The target was the divalent-cation tolerance protein CutA from Candidatus Methanomassiliicoccus intestinalis.

Target sequence: MNFSSALVTFPDKECAKSIAEEIVKKKLAACANLFSVESIYRWKGNINNENEIGAVFKIRSEDFEEFSECVRSLHPYEVPCIVSYEISNGTDDYLDWIRESTIRD

Starting nanobody, numbered sequentially: QVQLQESGGGLVQAGGSLRLSCTTSGFISDVAFLSWFRQAPGEEREFVGRILISVDSTRYADSVKGRFTISRDNAKNTFYLQMNSLKTEDTAVYYCAAIWYGSRRKYWGQGTQVTVSS

All structures and effects on binding were computed, and none was tested experimentally.

The first trial made Ser54Lys in the binder's CDR2 and Tyr101Arg in CDR3. Ser54 had grazed target Ser73 and Leu74, while Tyr101 had rested against target Pro76. The pair was predicted to improve binding and became the parent sequence. Lys54 packed against target Leu74, whereas Arg101 only brushed Pro76. Lysine's longer hydrocarbon stem may have helped, though neither substitution was tested alone.

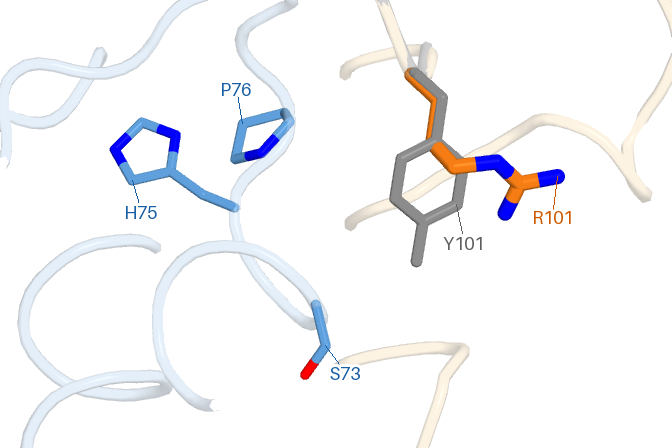
Tyr101Arg near target Ser73, His75 and Pro76, with the old side chain gray, the new orange and target residues blue. Here and below, any dashes link polar atoms that lie close in one sampled model; the discussion ignores those that don't recur across predictions.

Trial 2 combined Trp100Tyr and Arg104Ala in CDR3. Trp100 had scarcely reached target Pro76, but Arg104 had lain against target Tyr41 and Tyr77, hydrogen-bonding to Tyr41 and forming a salt bridge with Glu52. Predicted affinity was much lower, and the binder could not be placed reliably. Alanine offers neither arginine's reach nor its charge, a likely cause.

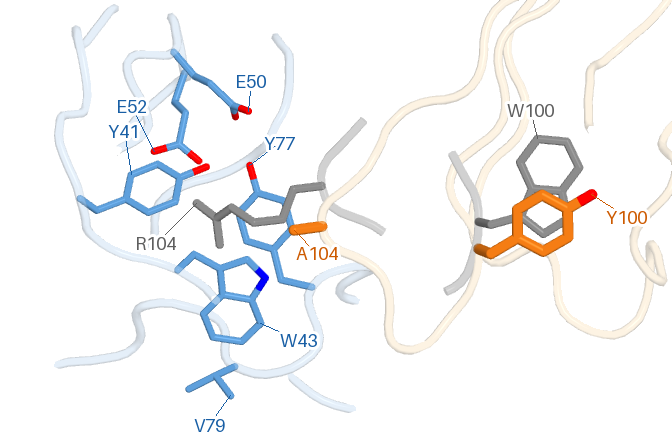
Arg104Ala and Trp100Tyr with target Tyr41, Glu52 and Tyr77.

Trial 3 introduced Phe33His and Lys54Tyr. Phe33, in CDR1, had covered target Glu14, Cys15 and Ser18, and Lys54 had contacted target Leu74. The change was expected to reduce affinity sharply. No dependable complex emerged, leaving unclear whether the more polar ring at 33 or the bulky, uncharged one at 54 mattered more.

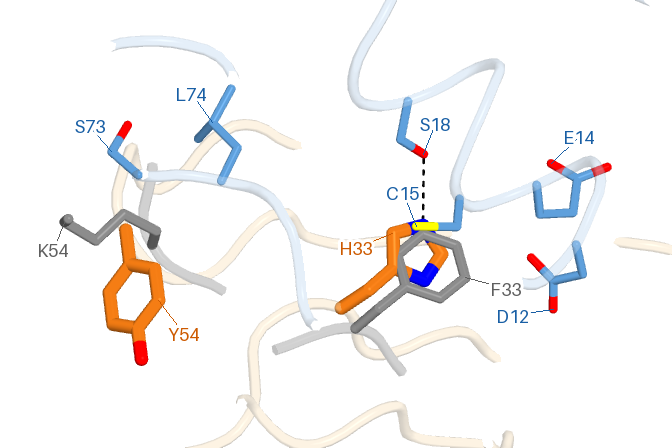
Phe33His and Lys54Tyr with target Glu14, Cys15, Ser18 and Leu74.

Trial 4 made Ala32Ile, Arg50Tyr, Lys54Leu and Arg104Phe. On the target, Ala32 had touched Pro76, Arg50 had bonded to Ser18 and Glu21, Lys54 had met Leu74, and Arg104 had engaged Tyr41, Tyr77 and Glu52. The set was predicted to be severely damaging. The binding geometry was uncertain, but aromatic rings could not have replaced the arginines' salt bridges.

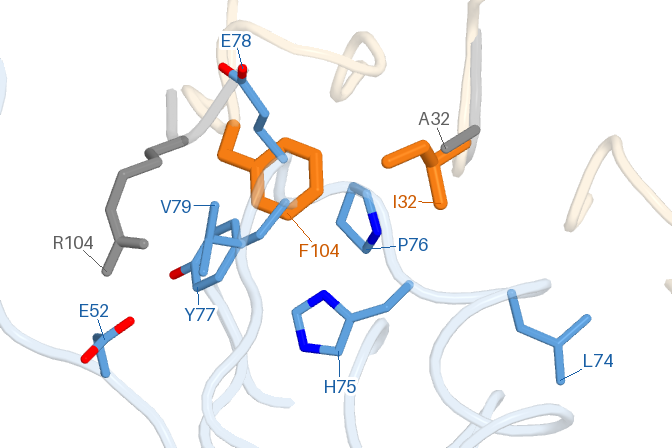
Arg104Phe and Ala32Ile, overlaid on the parent's pose, with target Glu52, Pro76 and Tyr77.

Trial 5 paired Lys54His with the reversion Arg101Tyr, replacing residues that lay against target Leu74 and just beside Pro76, respectively. This was predicted to impair binding greatly, and gave no trustworthy placement. Since the starting design had accommodated Tyr101, histidine was the likelier problem, perhaps being too rigid or too weakly charged.

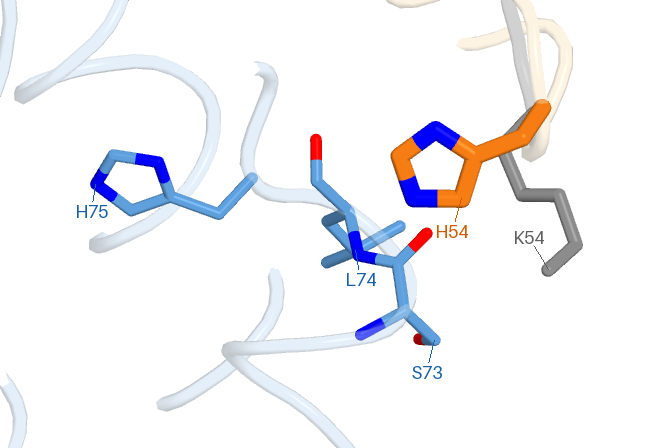
Lys54His, overlaid on the parent's pose, with target Ser73, Leu74 and His75.

Trial 6 tested Arg59Gln and Arg104Leu. Arg59, in CDR2, had paired with target Glu21 while sitting near the like-charged Lys17; Arg104 had occupied the target's Tyr41, Tyr77 and Glu52 site. Predicted affinity was lower, with the arrangement unresolved. Losing salt bridges probably outweighed any relief of repulsion.

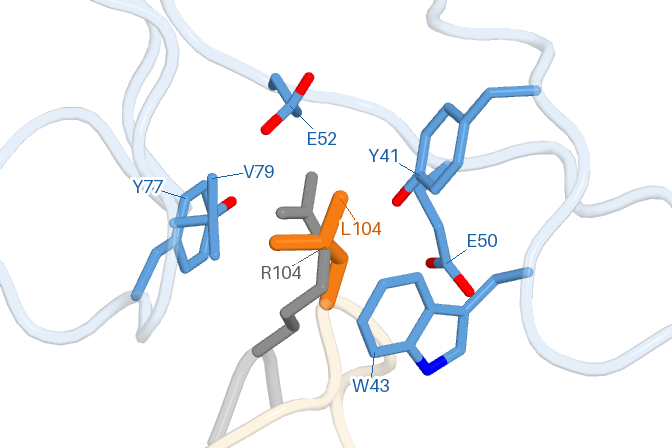
Arg104Leu with target Tyr41, Glu52 and Tyr77.

Trial 7 brought together Val55Ala, Arg59His, Ile99Phe and Lys106His. Val55 had touched target Leu74, and Ile99 target Pro11 and Pro76, while Arg59 and Lys106 had formed salt bridges with target Glu21 and Asp12. The combination was expected to reduce affinity substantially. Without a reliable model, crowding by phenylalanine and weaker charge pairing by the histidines remained conjectures.

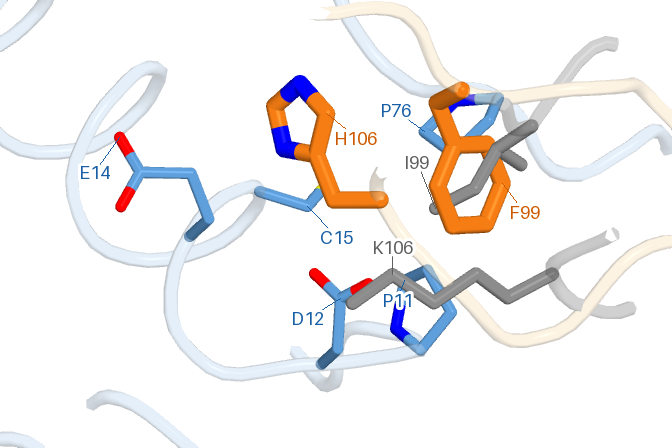
Ile99Phe and Lys106His with target Pro11, Asp12 and Pro76.

Trial 8 made Phe33Leu, Lys54Pro, Gly102Asn and Arg104Ala. Phe33 had lain on the target helix around Cys15, Lys54 on target Leu74, and Arg104 on target Tyr41 and Tyr77; Gly102 had shared a backbone hydrogen bond with target Pro76. Predicted affinity was far lower, and no clear binding mode appeared. Arg104Ala was again suspect, although adding proline and removing glycine could also have strained the loops.

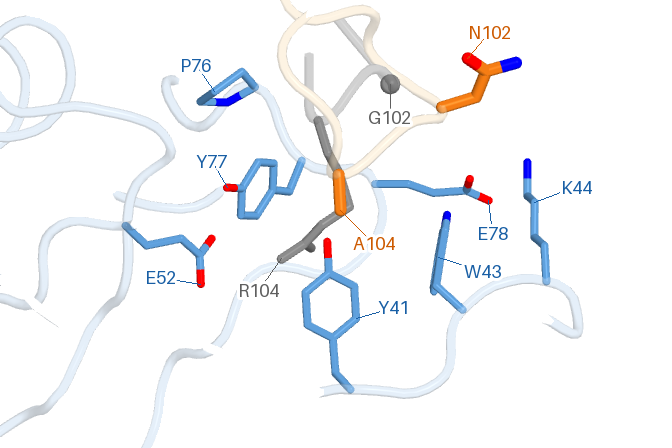
Arg104Ala and Gly102Asn with target Tyr41, Glu52, Pro76 and Tyr77.

Trial 9 combined Phe33Leu with Ser103Glu. Phe33 had contacted target Glu14, Cys15 and Ser18, while Ser103 had skimmed target Pro76 and Tyr77. The pair was predicted to be advantageous and was carried forward. The binder shifted: Leu33 and Leu52 settled against target Pro76, and Lys54 hydrogen-bonded to the target backbone at Arg72 and His75. Arg50 lost its salt bridge to target Glu21, and both it and Leu52 stopped packing against Ser18. Glu103 only brushed target Trp43, Lys44 and Tyr77. The gain may have come from the overall repositioning, and could not be assigned to either substitution.

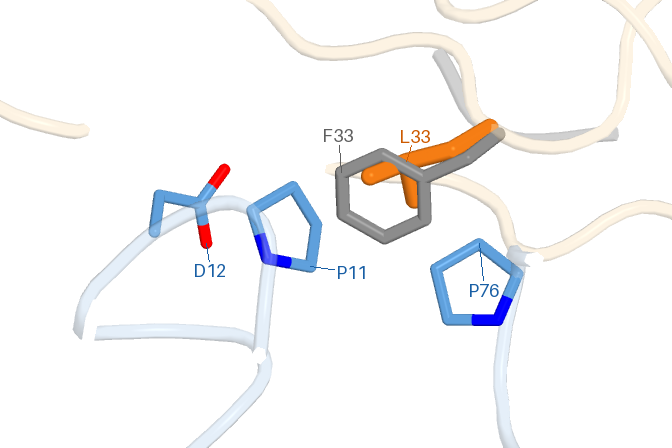
Phe33Leu, with the old binder overlaid on the new pose, near target Pro11, Asp12 and Pro76.

Trial 10 applied Arg104Ile and Arg105Lys to this new parent sequence. Arg104 had contacted target Tyr41, Tyr77, Glu52 and the Val79 backbone, and Arg105 had leaned on target Glu50. The substitutions were predicted to impair binding. Ile104 retained only the packing against Tyr41, and Lys105 hardly reached Tyr41 or Glu50. A short hydrophobic side chain apparently supplied only part of what Arg104 had.

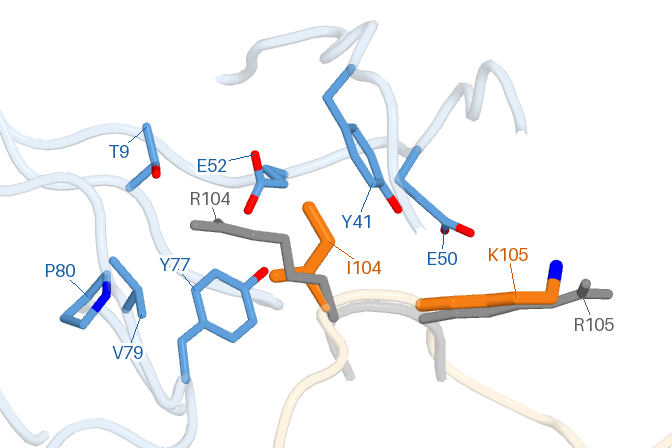
Arg104Ile and Arg105Lys with target Tyr41, Glu50, Glu52 and Tyr77.

Trial 11 made Arg50Leu, Leu52Tyr, Arg101Tyr and Arg104Ser. On the target, Arg50 had hydrogen-bonded to Ser18, Leu52 had covered Leu74 and Pro76, Arg101 had grazed Glu78, and Arg104 had held its site beside Glu52. Predicted affinity was much lower. The modeled complex was too uncertain to separate lost polar bonds from possible crowding by Tyr52.

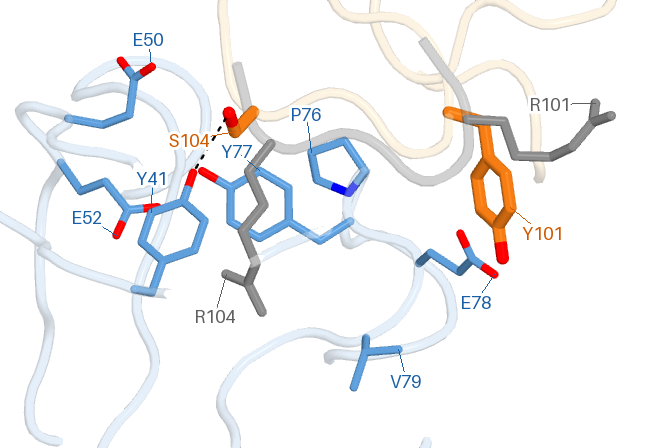
Arg104Ser and Arg101Tyr with target Tyr41, Glu52, Tyr77 and Glu78.

Trial 12 tested Arg50Gln and Arg105Gly, replacing residues that had contacted target Ser18 and Glu50, respectively. The pair was predicted to be tolerated, with little net change, and the parent sequence was retained. Gln50 packed against target Glu14 and Cys15 and bonded to the Cys15 backbone, while Gly105 made little contact. Elsewhere, Arg104 gained target Trp43, but Leu33 left target Pro76 and Arg59 lost a salt bridge to target Glu14. Gains and losses plausibly cancelled.

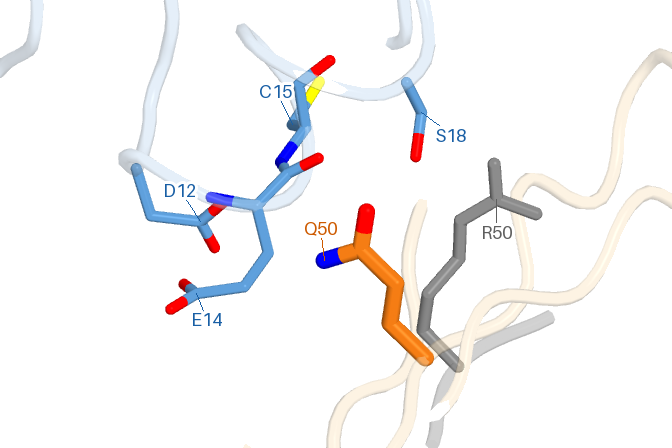
Arg50Gln with target Glu14, Cys15 and Ser18.

Trial 13 joined the reversion Leu33Phe to Arg105Asn. Leu33 had rested on target Pro76, and Arg105 on target Glu50. The result was predicted to be highly damaging, with no well-defined orientation. Because Arg105 had seemed dispensable in trial 12, phenylalanine may have fitted the shifted interface poorly, though an effect of asparagine was not excluded.

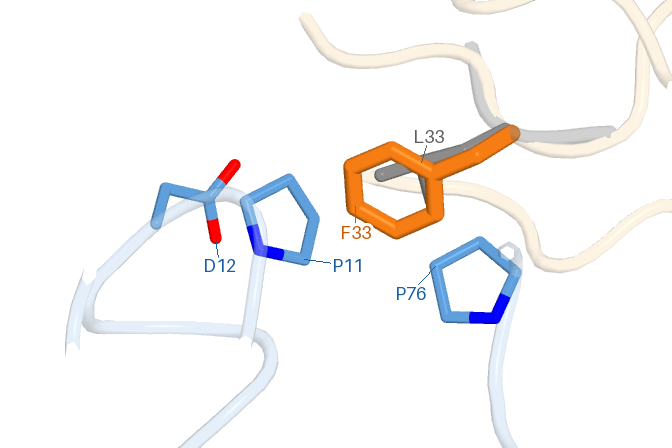
Leu33Phe, overlaid on the parent's pose, with target Pro11, Asp12 and Pro76.

Trial 14 introduced Lys54Asp and Arg104Trp. Lys54 had lain along target Leu74 and His75, bonding to the backbone of Arg72 and His75; Arg104 had linked target Tyr41, Glu52, Tyr77 and Val79. These changes were expected to reduce affinity greatly, and the new contacts could not be established. Aspartate cannot donate hydrogen bonds as lysine does, and tryptophan cannot form a salt bridge, so either could have contributed.

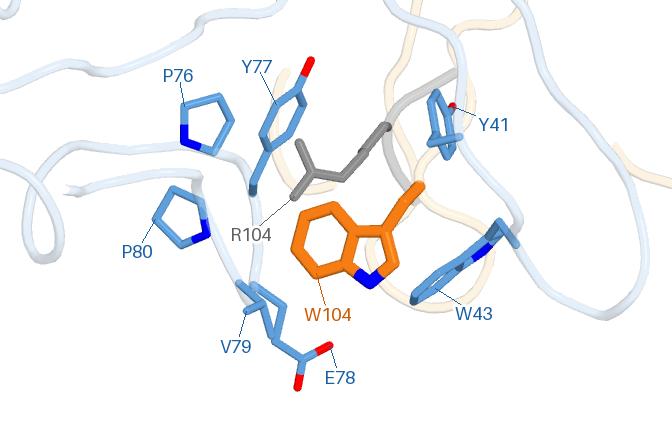
Arg104Trp, overlaid on the parent's pose, with target Tyr41, Trp43, Tyr77 and Val79.

Trial 15 made Leu52Gly, Ile53Leu, Ile99Val and Lys106Tyr. Leu52 had touched target Leu74 and Pro76, Ile53 had lacked a stable contact, Ile99 had met target Pro11, and Lys106 had paired with target Asp12. The set was expected to enhance affinity and became the parent sequence. Gly52 made no lasting contact, but Leu53 now nestled against target Cys15, Ile19 and Pro76. Val99 met target Pro76 and Tyr77, and Tyr106 covered target Pro11 and Asp12, hydrogen-bonding to the latter. Framework Phe37 also reached Asp12, while Lys54 lost its bonds to the target backbone. Glycine may have let CDR2 turn Leu53 into a hydrophobic patch, although no substitution was isolated.

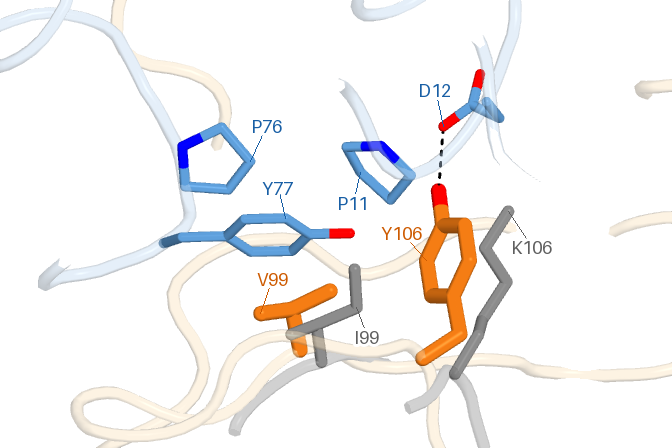
Lys106Tyr and Ile99Val with target Pro11, Asp12, Pro76 and Tyr77.

Trial 16 combined Arg50Ile, Leu53Ala, Glu103Arg and Tyr106Phe. On the target, Arg50 had bonded to Ser18 and the Glu14 backbone, Leu53 had filled the patch around Ile19, Glu103 had bonded to Trp43 and paired with Lys44, and Tyr106 had bonded to Asp12. Predicted affinity was far lower, and the binder's position was doubtful. Lost hydrogen bonds, reduced packing and repulsion from target Lys44 were all plausible causes.

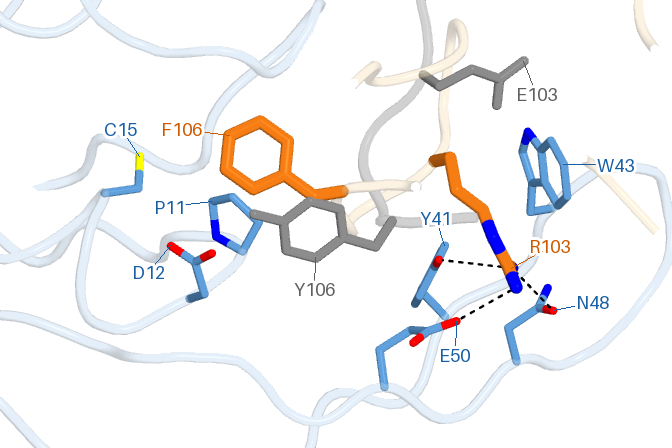
Glu103Arg and Tyr106Phe with target Pro11, Asp12 and Trp43.

Trial 17 tested Arg101Tyr and Gly102Leu. Arg101 had only skirted target Glu78, whereas the Gly102 backbone had hydrogen-bonded to target Lys44 and Glu78. The pair was predicted to impair binding severely. Tyr101 stayed peripheral and Leu102 packed against Glu78 without those bonds. Lys54 regained its bonds to the target backbone, but Leu53 lost target Cys15 and Pro76, and Val55 lost target Ser18. Added bulk in CDR3 may therefore have disturbed CDR2 as well.

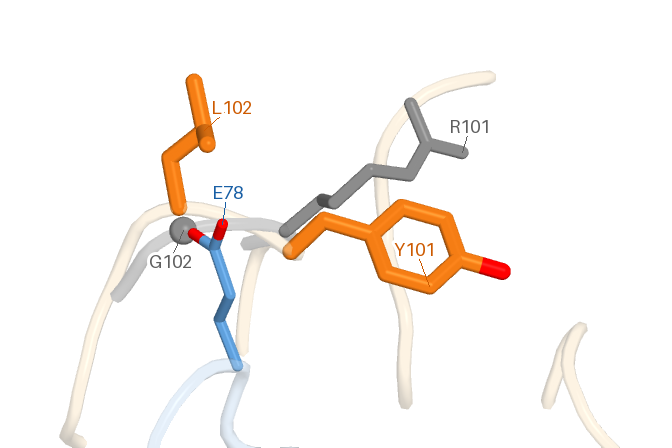
Gly102Leu and Arg101Tyr with target Glu78.

The best design came from trial 15, with predicted affinity far higher than at the start and a confidently modeled interface. It carried Phe33Leu, Leu52Gly, Ile53Leu, Ser54Lys, Ile99Val, Tyr101Arg, Ser103Glu and Lys106Tyr.

Final sequence: QVQLQESGGGLVQAGGSLRLSCTTSGFISDVALLSWFRQAPGEEREFVGRIGLKVDSTRYADSVKGRFTISRDNAKNTFYLQMNSLKTEDTAVYYCAAVWRGERRYYWGQGTQVTVSS

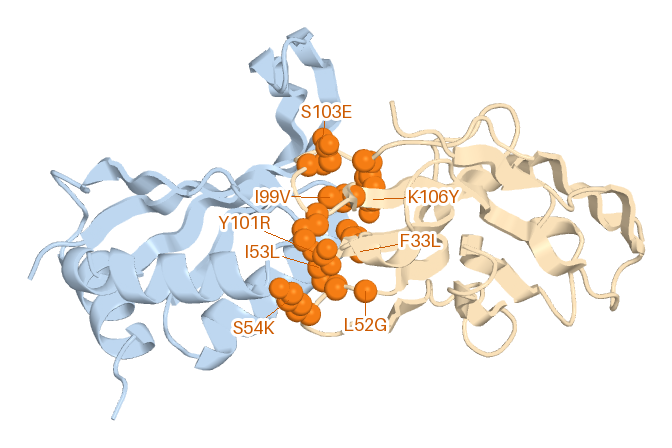
The final complex, with the target pale blue, the binder pale orange and side chains that differ from the start as orange spheres.

The predictions favored aliphatic side chains around target Pro76, supplied by binder Ala32, Leu33, Leu53 and Val99, with Val55 and the stem of Lys54 covering target Leu74. Around that center they favored matched polar groups: Glu103 facing target Trp43 and Lys44, Tyr106 offering a ring and hydroxyl to target Pro11 and Asp12, and Arg104 lying against target Tyr41, Trp43 and Tyr77. Every variant lacking Arg104 had lower predicted affinity, although each carried other substitutions and the final model lacked its salt bridge to target Glu52. Binder positions 50 and 105 appeared more permissive. As far as grouped substitutions could show, the predictions argued against replacing Arg104 or Lys54, adding a side chain at Gly102, reversing the charge at 103, or restoring phenylalanine at 33 once the binder had shifted.